The starting design was a 119-residue nanobody that lay against a mostly helical face of its target, a DUF2059 domain-containing protein from Candidatus Magasanikbacteria (possibly just one domain of it). All structures here were computed, and every change in binding is a prediction, not a measurement.

Target: MLQQPRQFSFLESTIYAMMDEAGLSAMSEETMNQFLPQFVAEAERRIGLAYTALLDEKGAEAFAALFEGDDISPADIQAFLEAHVPKYQTIAQNTLNDFAKEFKTAVAEIE

Starting nanobody: QVQLVESGGGLVQAGGTLKLSCAASGSISDLDAMAWYRQAPGKQRELVASIFSNGNTNYADSVKGRFTISKDNAENTLYLRMNSLKPEDTAVYYCKAVRIRGSRVTFYWGQGTQVTVSS

Folding the sequences together gives this model.
């Protein structure tokens, strides 16, 4: 499983705040525990796709080579992103912002 | 385990001001969010305002511009300042705290404080 850079240590709280703004925080503890991890996983997936979409051929080769090795560390992942995805922290934030807008729109259309 | 105790409710004339307090039994700096909810007679409990660990706030449309949520980490206390109170603000007000660890959510609730706004 790809380990996220340190900036994403607040992802869970960010997703909860998104759900709160959309009016979903009134859900029971049990229901939130069911949905929150799913939304976090989707956000992580979108961020990963955004990174890979910005790789050139050399970056894509380096990415594939990174995961063929044994013992991939968080530092290895961060070094890869710094080398091959300039401003990856900004890209992650923009991806989260886009996810939040789609989520809020989708919740509003149900009502 | 966090225990929450609300205070500051009471009877107030329409147009008046109240400040609610929610004292926590432990540090609130470790909580991911805190919030005020209210329940009027015959209605479901509804979110009034929330505040997150990064300082961001959210308000129900019915209270925007009139109510202000804040917290004091040193005093382990959540506040709700309520201005321009209306009879429809009459409710029991509840304090809620949220802890998130590894995407696991835990809620803590207070017992509530009554706010009554007379016309």
């Amino acid at each position: 499983m790809l380990q996220q850079p340190r900036q994403f240590s607040f992802l869970e709280s960010t997703i909860y705040a998104m759900m709160d703004e959309a009016g979903l925080s009134a859900m029971s503890e049990e229901t939130m525990n069911q949905f929150l991890p799913q939304f976090v996983a989707e956000a992580e997936r979108r961020i990963g796709l955004a990174y890979t979409a910005l790789l050139d051929e050399k970056g894509a080769e380096a990415f594939a080579a990174l995961f063929e090795g044994d013992d991939i560390s968080p530092a290895d992942i961060q070094a890869f992103l710094e080398a091959h995805v300039p401003k990856y922290q900004t890209i992650a934030q923009n991806t989260l912002n886009d996810f939040a807008k789609e989520f809020k729109t989708a919740v509003a259309e149900i009502e | 385990q966090v225990q929450l105790v609300e205070s500051g409710g009471g009877l107030v004339q329409a147009g008046g001001t109240l400040k609610l307090s929610c004292a926590a039994s432990g540090s609130i700096s470790d909580l991911d969010a805190m919030a005020w909810y209210r329940q009027a007679p015959g209605k479901q409990r509804e979110l009034v305002a929330s505040i997150f660990s990064n300082g961001n706030t959210n308000y129900a449309d019915s209270v925007k511009g009139r109510f202000t949520i804040s917290k004091d980490n040193a005093e382990n206390t959540l506040y709700l300042r309520m201005n321009s109170l209306k009879p429809e603000d009459t409710a029991v007000y509840y304090c809620k705290a949220v802890r998130i660890r590894g995407s696991r959510v835990t809620f803590y609730w207070g017992q509530g404080t009554q706010v009554t706004v007379s016309s």

Residues are numbered sequentially along each chain, not by an antibody scheme. The nanobody's CDR3 covered a largely hydrophobic patch formed by target Tyr16, Met32, Leu36 and Pro37, and its backbone hydrogen-bonded to target Glu29 and Asn33. CDR2 gathered around target Asp20, CDR1 reached target Ser13, and the nanobody's Tyr37 and Lys96 bonded to the backbone of target Ser25.

Trial 1 combined A33S in CDR1 with V105A in CDR3. Ala33 had grazed target Tyr16, while Val105 had packed on target Met32 and Leu36 and made a backbone hydrogen bond to Asn33. The pair came out ahead in the prediction and became the baseline. Ser33 packed on Tyr16, Ala105 kept only the backbone bond, and the nanobody's Ser103 gained hydrogen bonds to target Glu12, though contacts with target Ala26 and the Asp20 backbone were lost. A smaller residue at 105 may have let the loop settle differently, but neither mutation was tested alone.

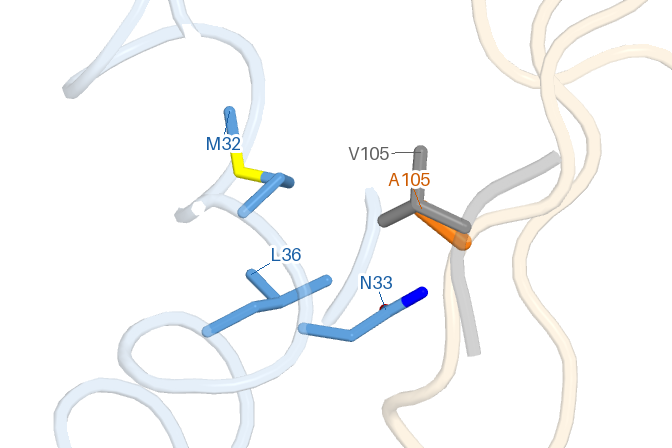
V105A beside target Met32, Asn33 and Leu36, with the old side chain gray, the new one orange and target residues blue. Each close-up shows one of several predicted models, with close polar atoms joined by dashes; a bond that most other predictions lack is treated as absent in the text.

Trial 2 made three mutations in CDR3: I100T, A105W and F107Y. Ile100 had rested on target Glu12, Tyr16 and Leu36, Ala105 had bonded to Asn33, and Phe107 had lain against Glu29 and Met32. Predicted affinity was far lower, and the variant could not be placed reliably. Lost hydrophobic surface at 100, crowding at 105 and an added hydroxyl at 107 were all possible causes.

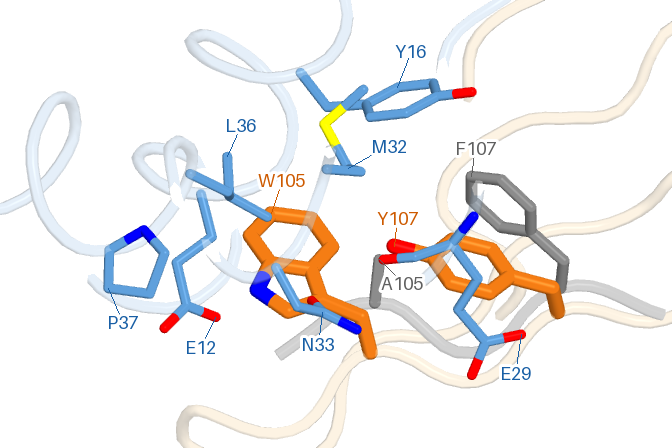
F107Y and A105W, laid onto the earlier design's pose, near target Tyr16, Glu29, Met32 and Asn33.

Trial 3 tested F107G alone, removing the ring that packed on target Glu29 and Met32 from a residue whose backbone also bonded to Glu29. It ranked far worse, with no dependable binding mode. Glycine can still form a backbone bond, so the ring's packing, and perhaps its steadying of the loop, appeared to matter.

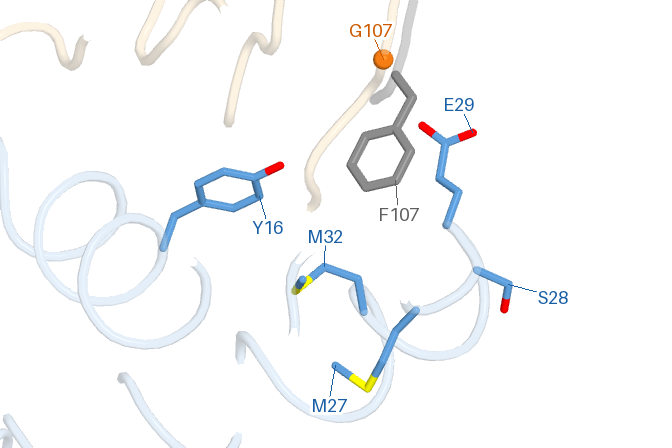
F107G with target Tyr16, Glu29 and Met32.

Trial 4 brought together G102D, A105G and T106A in CDR3. Gly102 and Thr106 had only brushed target Glu12 and Glu29, respectively, and Ala105 had held its backbone bond to Asn33. The variant fell far behind in the prediction, and its position on the target was uncertain. Glycine at 105 and the loss of a branched residue at 106 could have loosened the strand running along the target.

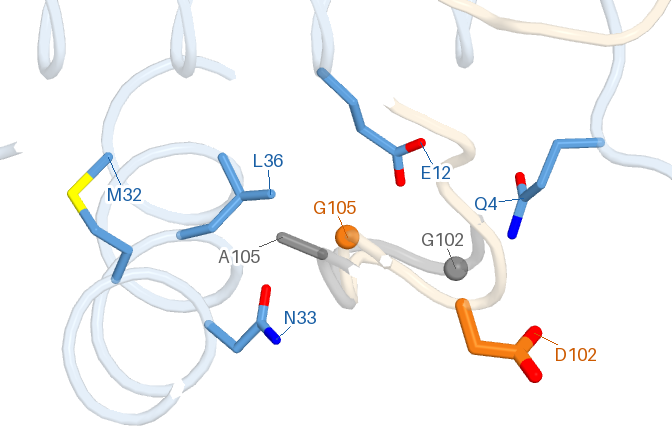
A105G and G102D near target Glu12, Met32, Asn33 and Leu36.

In trial 5, D32L in CDR1 accompanied K96R and G102P in CDR3. Asp32 had hydrogen-bonded to target Ser13, Lys96 by now only skimmed Tyr16 and Ser25, and Gly102 lay at the edge of Glu12. The set was predicted to be strongly deleterious and gave no trustworthy complex. Leucine has no side-chain hydrogen-bonding group, and proline might have distorted the CDR3 turn, but the effects could not be separated.

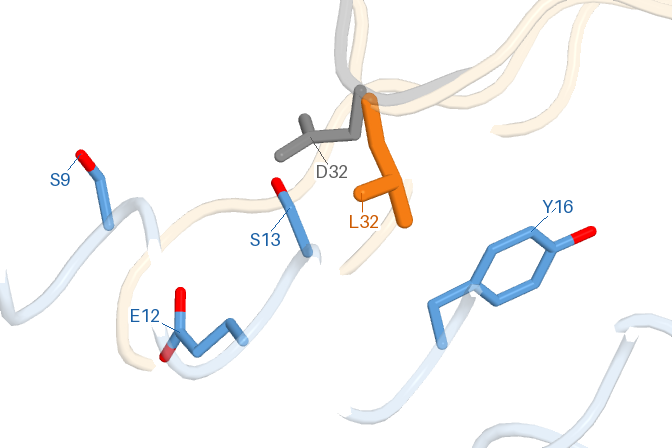
D32L, laid onto the earlier design's pose, beside target Glu12, Ser13 and Tyr16.

Trial 6 introduced I100L, S103Y and A105H. Ile100 had contacted target Glu12, Tyr16 and Leu36, Ser103 had bonded to Glu12 and packed on Pro37, and Ala105 had bonded to Asn33. This variant ranked far worse, with no convincing placement. Two rings in place of small side chains may have held CDR3 off the target helix, although the change of branching at 100 could also have contributed.

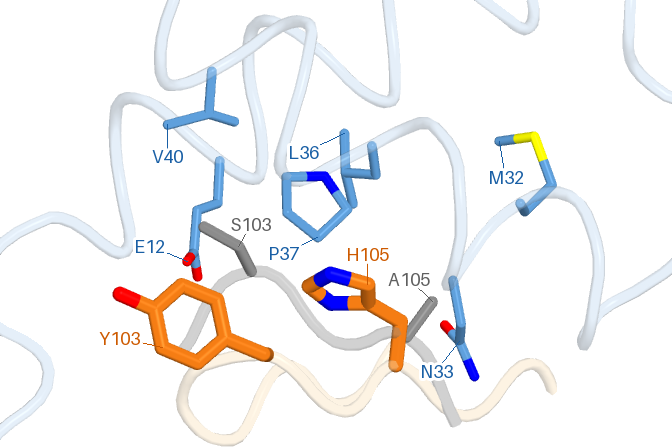
S103Y and A105H among target Glu12, Asn33, Leu36 and Pro37.

Trial 7 joined S50H in CDR2 to I100N and R104Y in CDR3. Ser50 had hydrogen-bonded to target Asp20, Ile100 had packed on Glu12, Tyr16 and Leu36, and Arg104 had leaned on Asn33. Predicted affinity dropped sharply, leaving the interface unresolved. A polar amide probably suited the Tyr16 and Leu36 surface poorly, and histidine may have been too large for serine's place by Asp20.

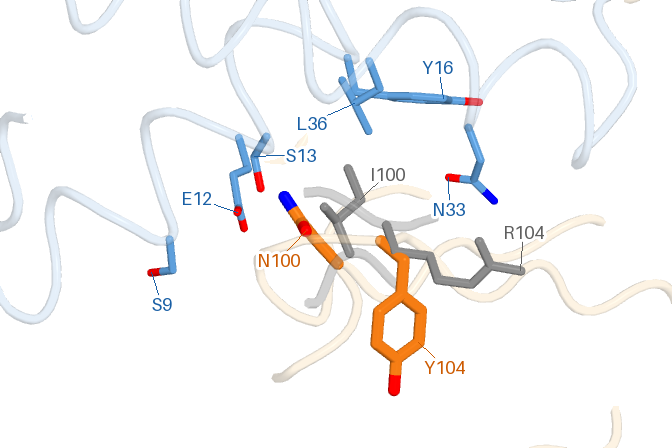
I100N and R104Y, laid onto the earlier design's pose, near target Glu12, Tyr16, Asn33 and Leu36.

Trial 8 was the single CDR2 mutation S53R, at a serine that had made only glancing contact with target Ser13. It ranked better and became the baseline. Arg53 also did little more than graze Ser13 in this model, so the contacts did not explain the gain. A positive charge might suit this acidic target.

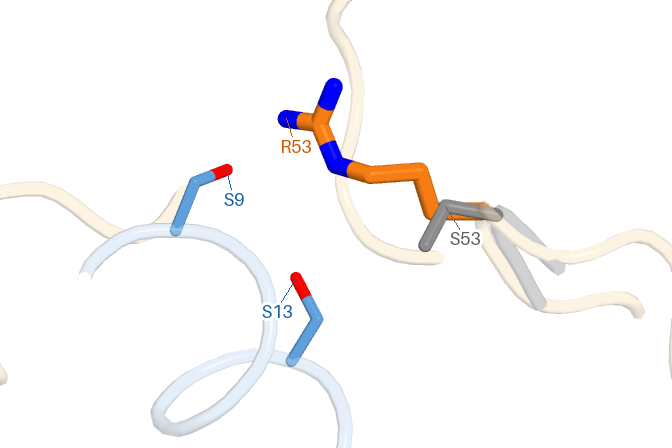
S53R beside target Ser9 and Ser13.

Trial 9 combined F52Y in CDR2 with G102D and S103V in CDR3. In the current baseline, Phe52 packed on target Tyr16, Ala17, Asp20 and Glu21, Gly102 had no consistent contact, and Ser103 touched only Pro37. Predicted affinity was higher, and all three were carried forward. Tyr52 gave up Tyr16 but hydrogen-bonded to Asp20, which lost its bond to the nanobody's Asn58. Val103 made a backbone bond to target Glu12 and packed on Glu12, Leu36, Pro37 and Val40, while Asp102 hardly reached Glu12. Valine filling a hydrophobic niche was a plausible, though not isolated, source of the gain. G102D, also present in trial 4, was evidently tolerable here.

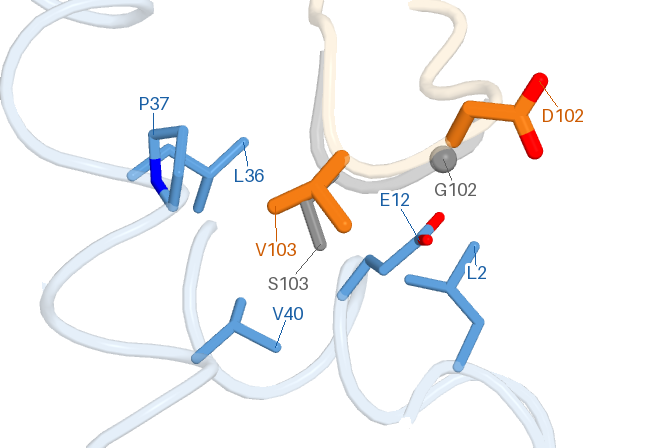
S103V and G102D near target Glu12, Leu36, Pro37 and Val40.

Trial 10 paired S33P with I100D. Ser33 had packed on target Tyr16, and Ile100 on Glu12, Tyr16 and Leu36. The pair came out far behind in the prediction, without a credible docking arrangement. Aspartate would put a negative charge on hydrophobic surface next to Glu12, a likely penalty, though the proline might have been enough by itself.

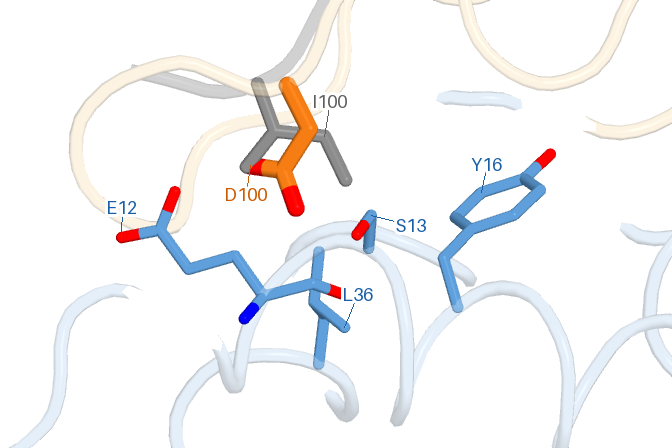
I100D with target Glu12, Ser13, Tyr16 and Leu36.

Trial 11 made S33G, V103L and A105L. Ser33 had sat against target Tyr16, Val103 among Glu12, Leu36, Pro37 and Val40, and Ala105 beside Asn33. The combination ranked far worse, and no reliable pose emerged. The leucines may have been too long for these sites despite their hydrophobicity, while glycine left no side chain to meet Tyr16.

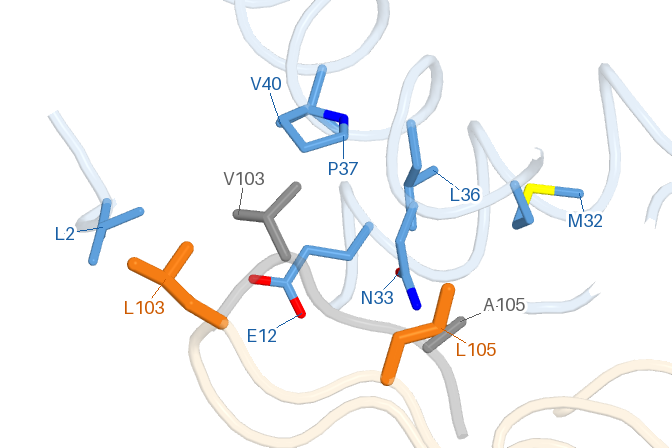
V103L and A105L, laid onto the earlier design's pose, near target Met32, Asn33, Leu36, Pro37 and Val40.

Trial 12 touched each CDR, with D32T, Y52H and A105K. Asp32 now packed on target Ser13 and bonded to it through the backbone, Tyr52 engaged Ala17, Asp20 and Glu21, and Ala105 bonded to Asn33. Predicted affinity was much lower, and the binding geometry was left in doubt. Histidine might not reach Asp20 as tyrosine did, and lysine would bring length and charge close to target Met32 and Leu36.

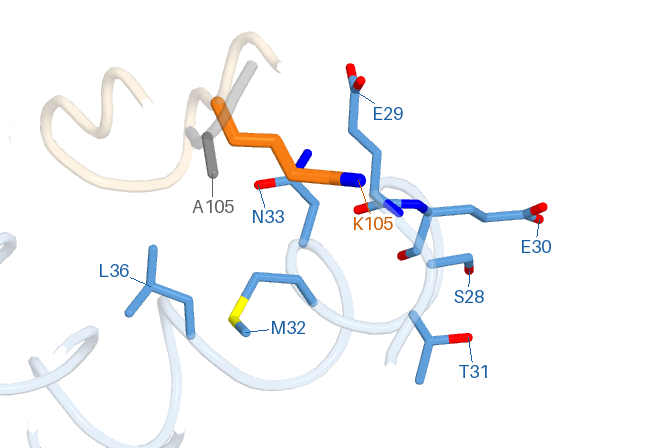
A105K, laid onto the earlier design's pose, near target Glu29, Met32, Asn33 and Leu36.

Trial 13 comprised R53W, K96Y and F107L. In this baseline Arg53 packed on target Phe10 and Ser13, Lys96 hydrogen-bonded to Tyr16, and Phe107 spanned Tyr16, Ser28, Glu29 and Met32. The mutations were predicted to be strongly deleterious together. Trp53 added target Thr14 to its contacts, and the nanobody's Tyr37 regained target Ala26, but Tyr96 lost the hydrogen bond and Leu107 held only Glu29. The weakened contacts around Tyr16 and Met32 probably outweighed those additions.

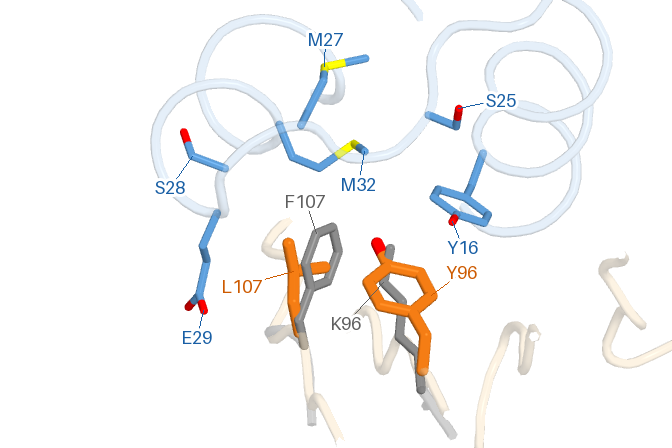
F107L and K96Y with target Tyr16, Ser25, Glu29 and Met32.

Trial 14 applied S50P, V103A and T106E. Ser50 had bonded to target Asp20, Val103 had packed on Glu12, Leu36, Pro37 and Val40, and Thr106 had brushed Glu29. The variant ranked worse. Pro50 could not make the Asp20 bond, Ala103 kept its backbone bond but packed only on Pro37 and Val40, and Glu106 stayed peripheral. The nanobody's Arg104 picked up target Asn33, but contacts with target Ser25 and Glu21 disappeared. Losses spread across the interface seemed the likeliest explanation.

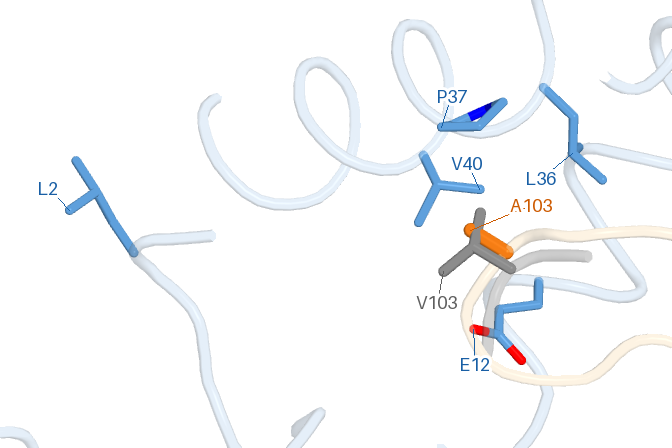
V103A near target Glu12, Leu36, Pro37 and Val40.

Trial 15 tested S33P alone, at the serine that packed on target Tyr16. It landed far behind the baseline in the prediction. Pro33 still touched Tyr16, but the nanobody's Asp32 stopped packing on target Ser13, and its Tyr52 on Asp20 and Glu21. Proline's constrained backbone probably displaced these neighbors, which meant that trial 10 could not be blamed on I100D alone.

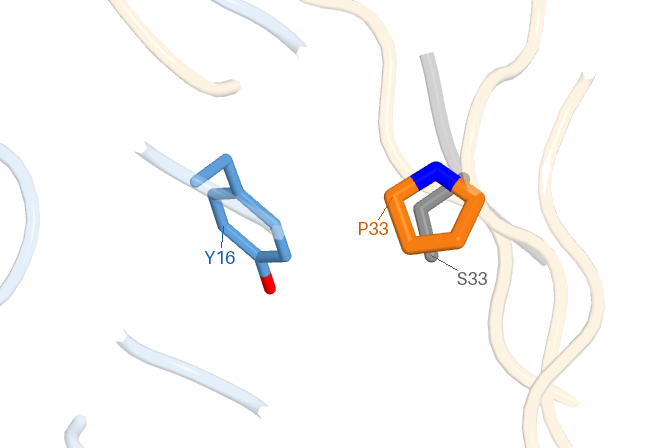
S33P beside target Tyr16.

Trial 16 paired A105S with F107H. Ala105 had made its backbone bond to target Asn33, and Phe107 had covered Tyr16, Ser28, Glu29 and Met32. Predicted affinity was lower. Ser105 added a side-chain hydrogen bond to Asn33, while His107 kept its Glu29 contacts and lost the rest. The extra bond apparently did not make up for a smaller, more polar ring.

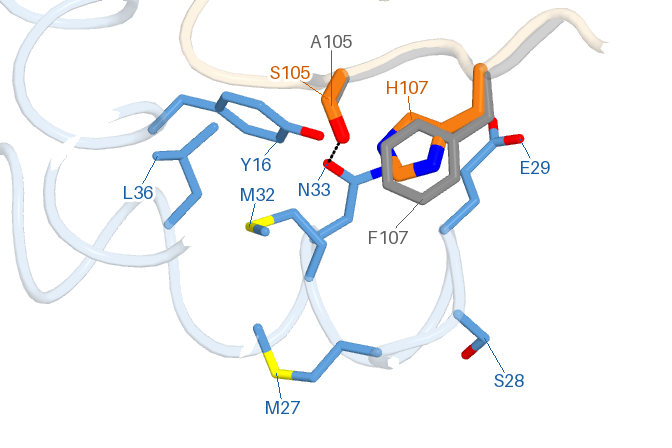
F107H and A105S with target Tyr16, Glu29, Met32 and Asn33.

The best design was the one from trial 9, carrying A33S, F52Y, S53R, G102D, S103V and V105A. It ranked far better than the start, and its interface was predicted with confidence.

Final nanobody: QVQLVESGGGLVQAGGTLKLSCAASGSISDLDSMAWYRQAPGKQRELVASIYRNGNTNYADSVKGRFTISKDNAENTLYLRMNSLKPEDTAVYYCKAVRIRDVRATFYWGQGTQVTVSS

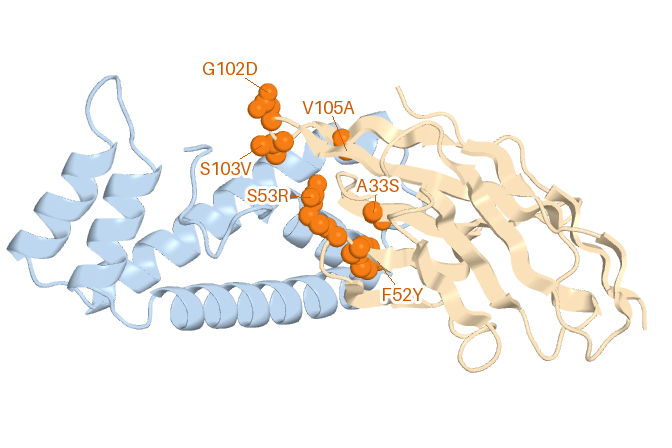
The final complex, with the target pale blue, the nanobody pale orange and the side chains that differ from the start as orange spheres.

Against this target, the predictions favored closely fitted hydrophobic side chains in CDR3: Phe107 across target Tyr16 and Met32, Val98 and Ile100 on Tyr16, and a compact Val103 against Leu36, Pro37 and Val40. They favored a small residue at 105, with the nanobody backbone bonding to target Glu12, Glu29 and Asn33. Around that core, the preferred design used polar groups: Ser50 and Tyr52 for target Asp20, Lys96 and a small Ser33 for Tyr16, Asp32 and Arg53 by Ser13, and framework Tyr37 for the Ser25 backbone.

The clearest things to avoid, each predicted from a single mutation, were proline at 33 and removal of the ring at 107. Every variant that replaced Ile100 or Phe107, or put a long or bulky residue at 103 or 105, also ranked worse, though that evidence came mostly from combined mutations and is less certain for any one position.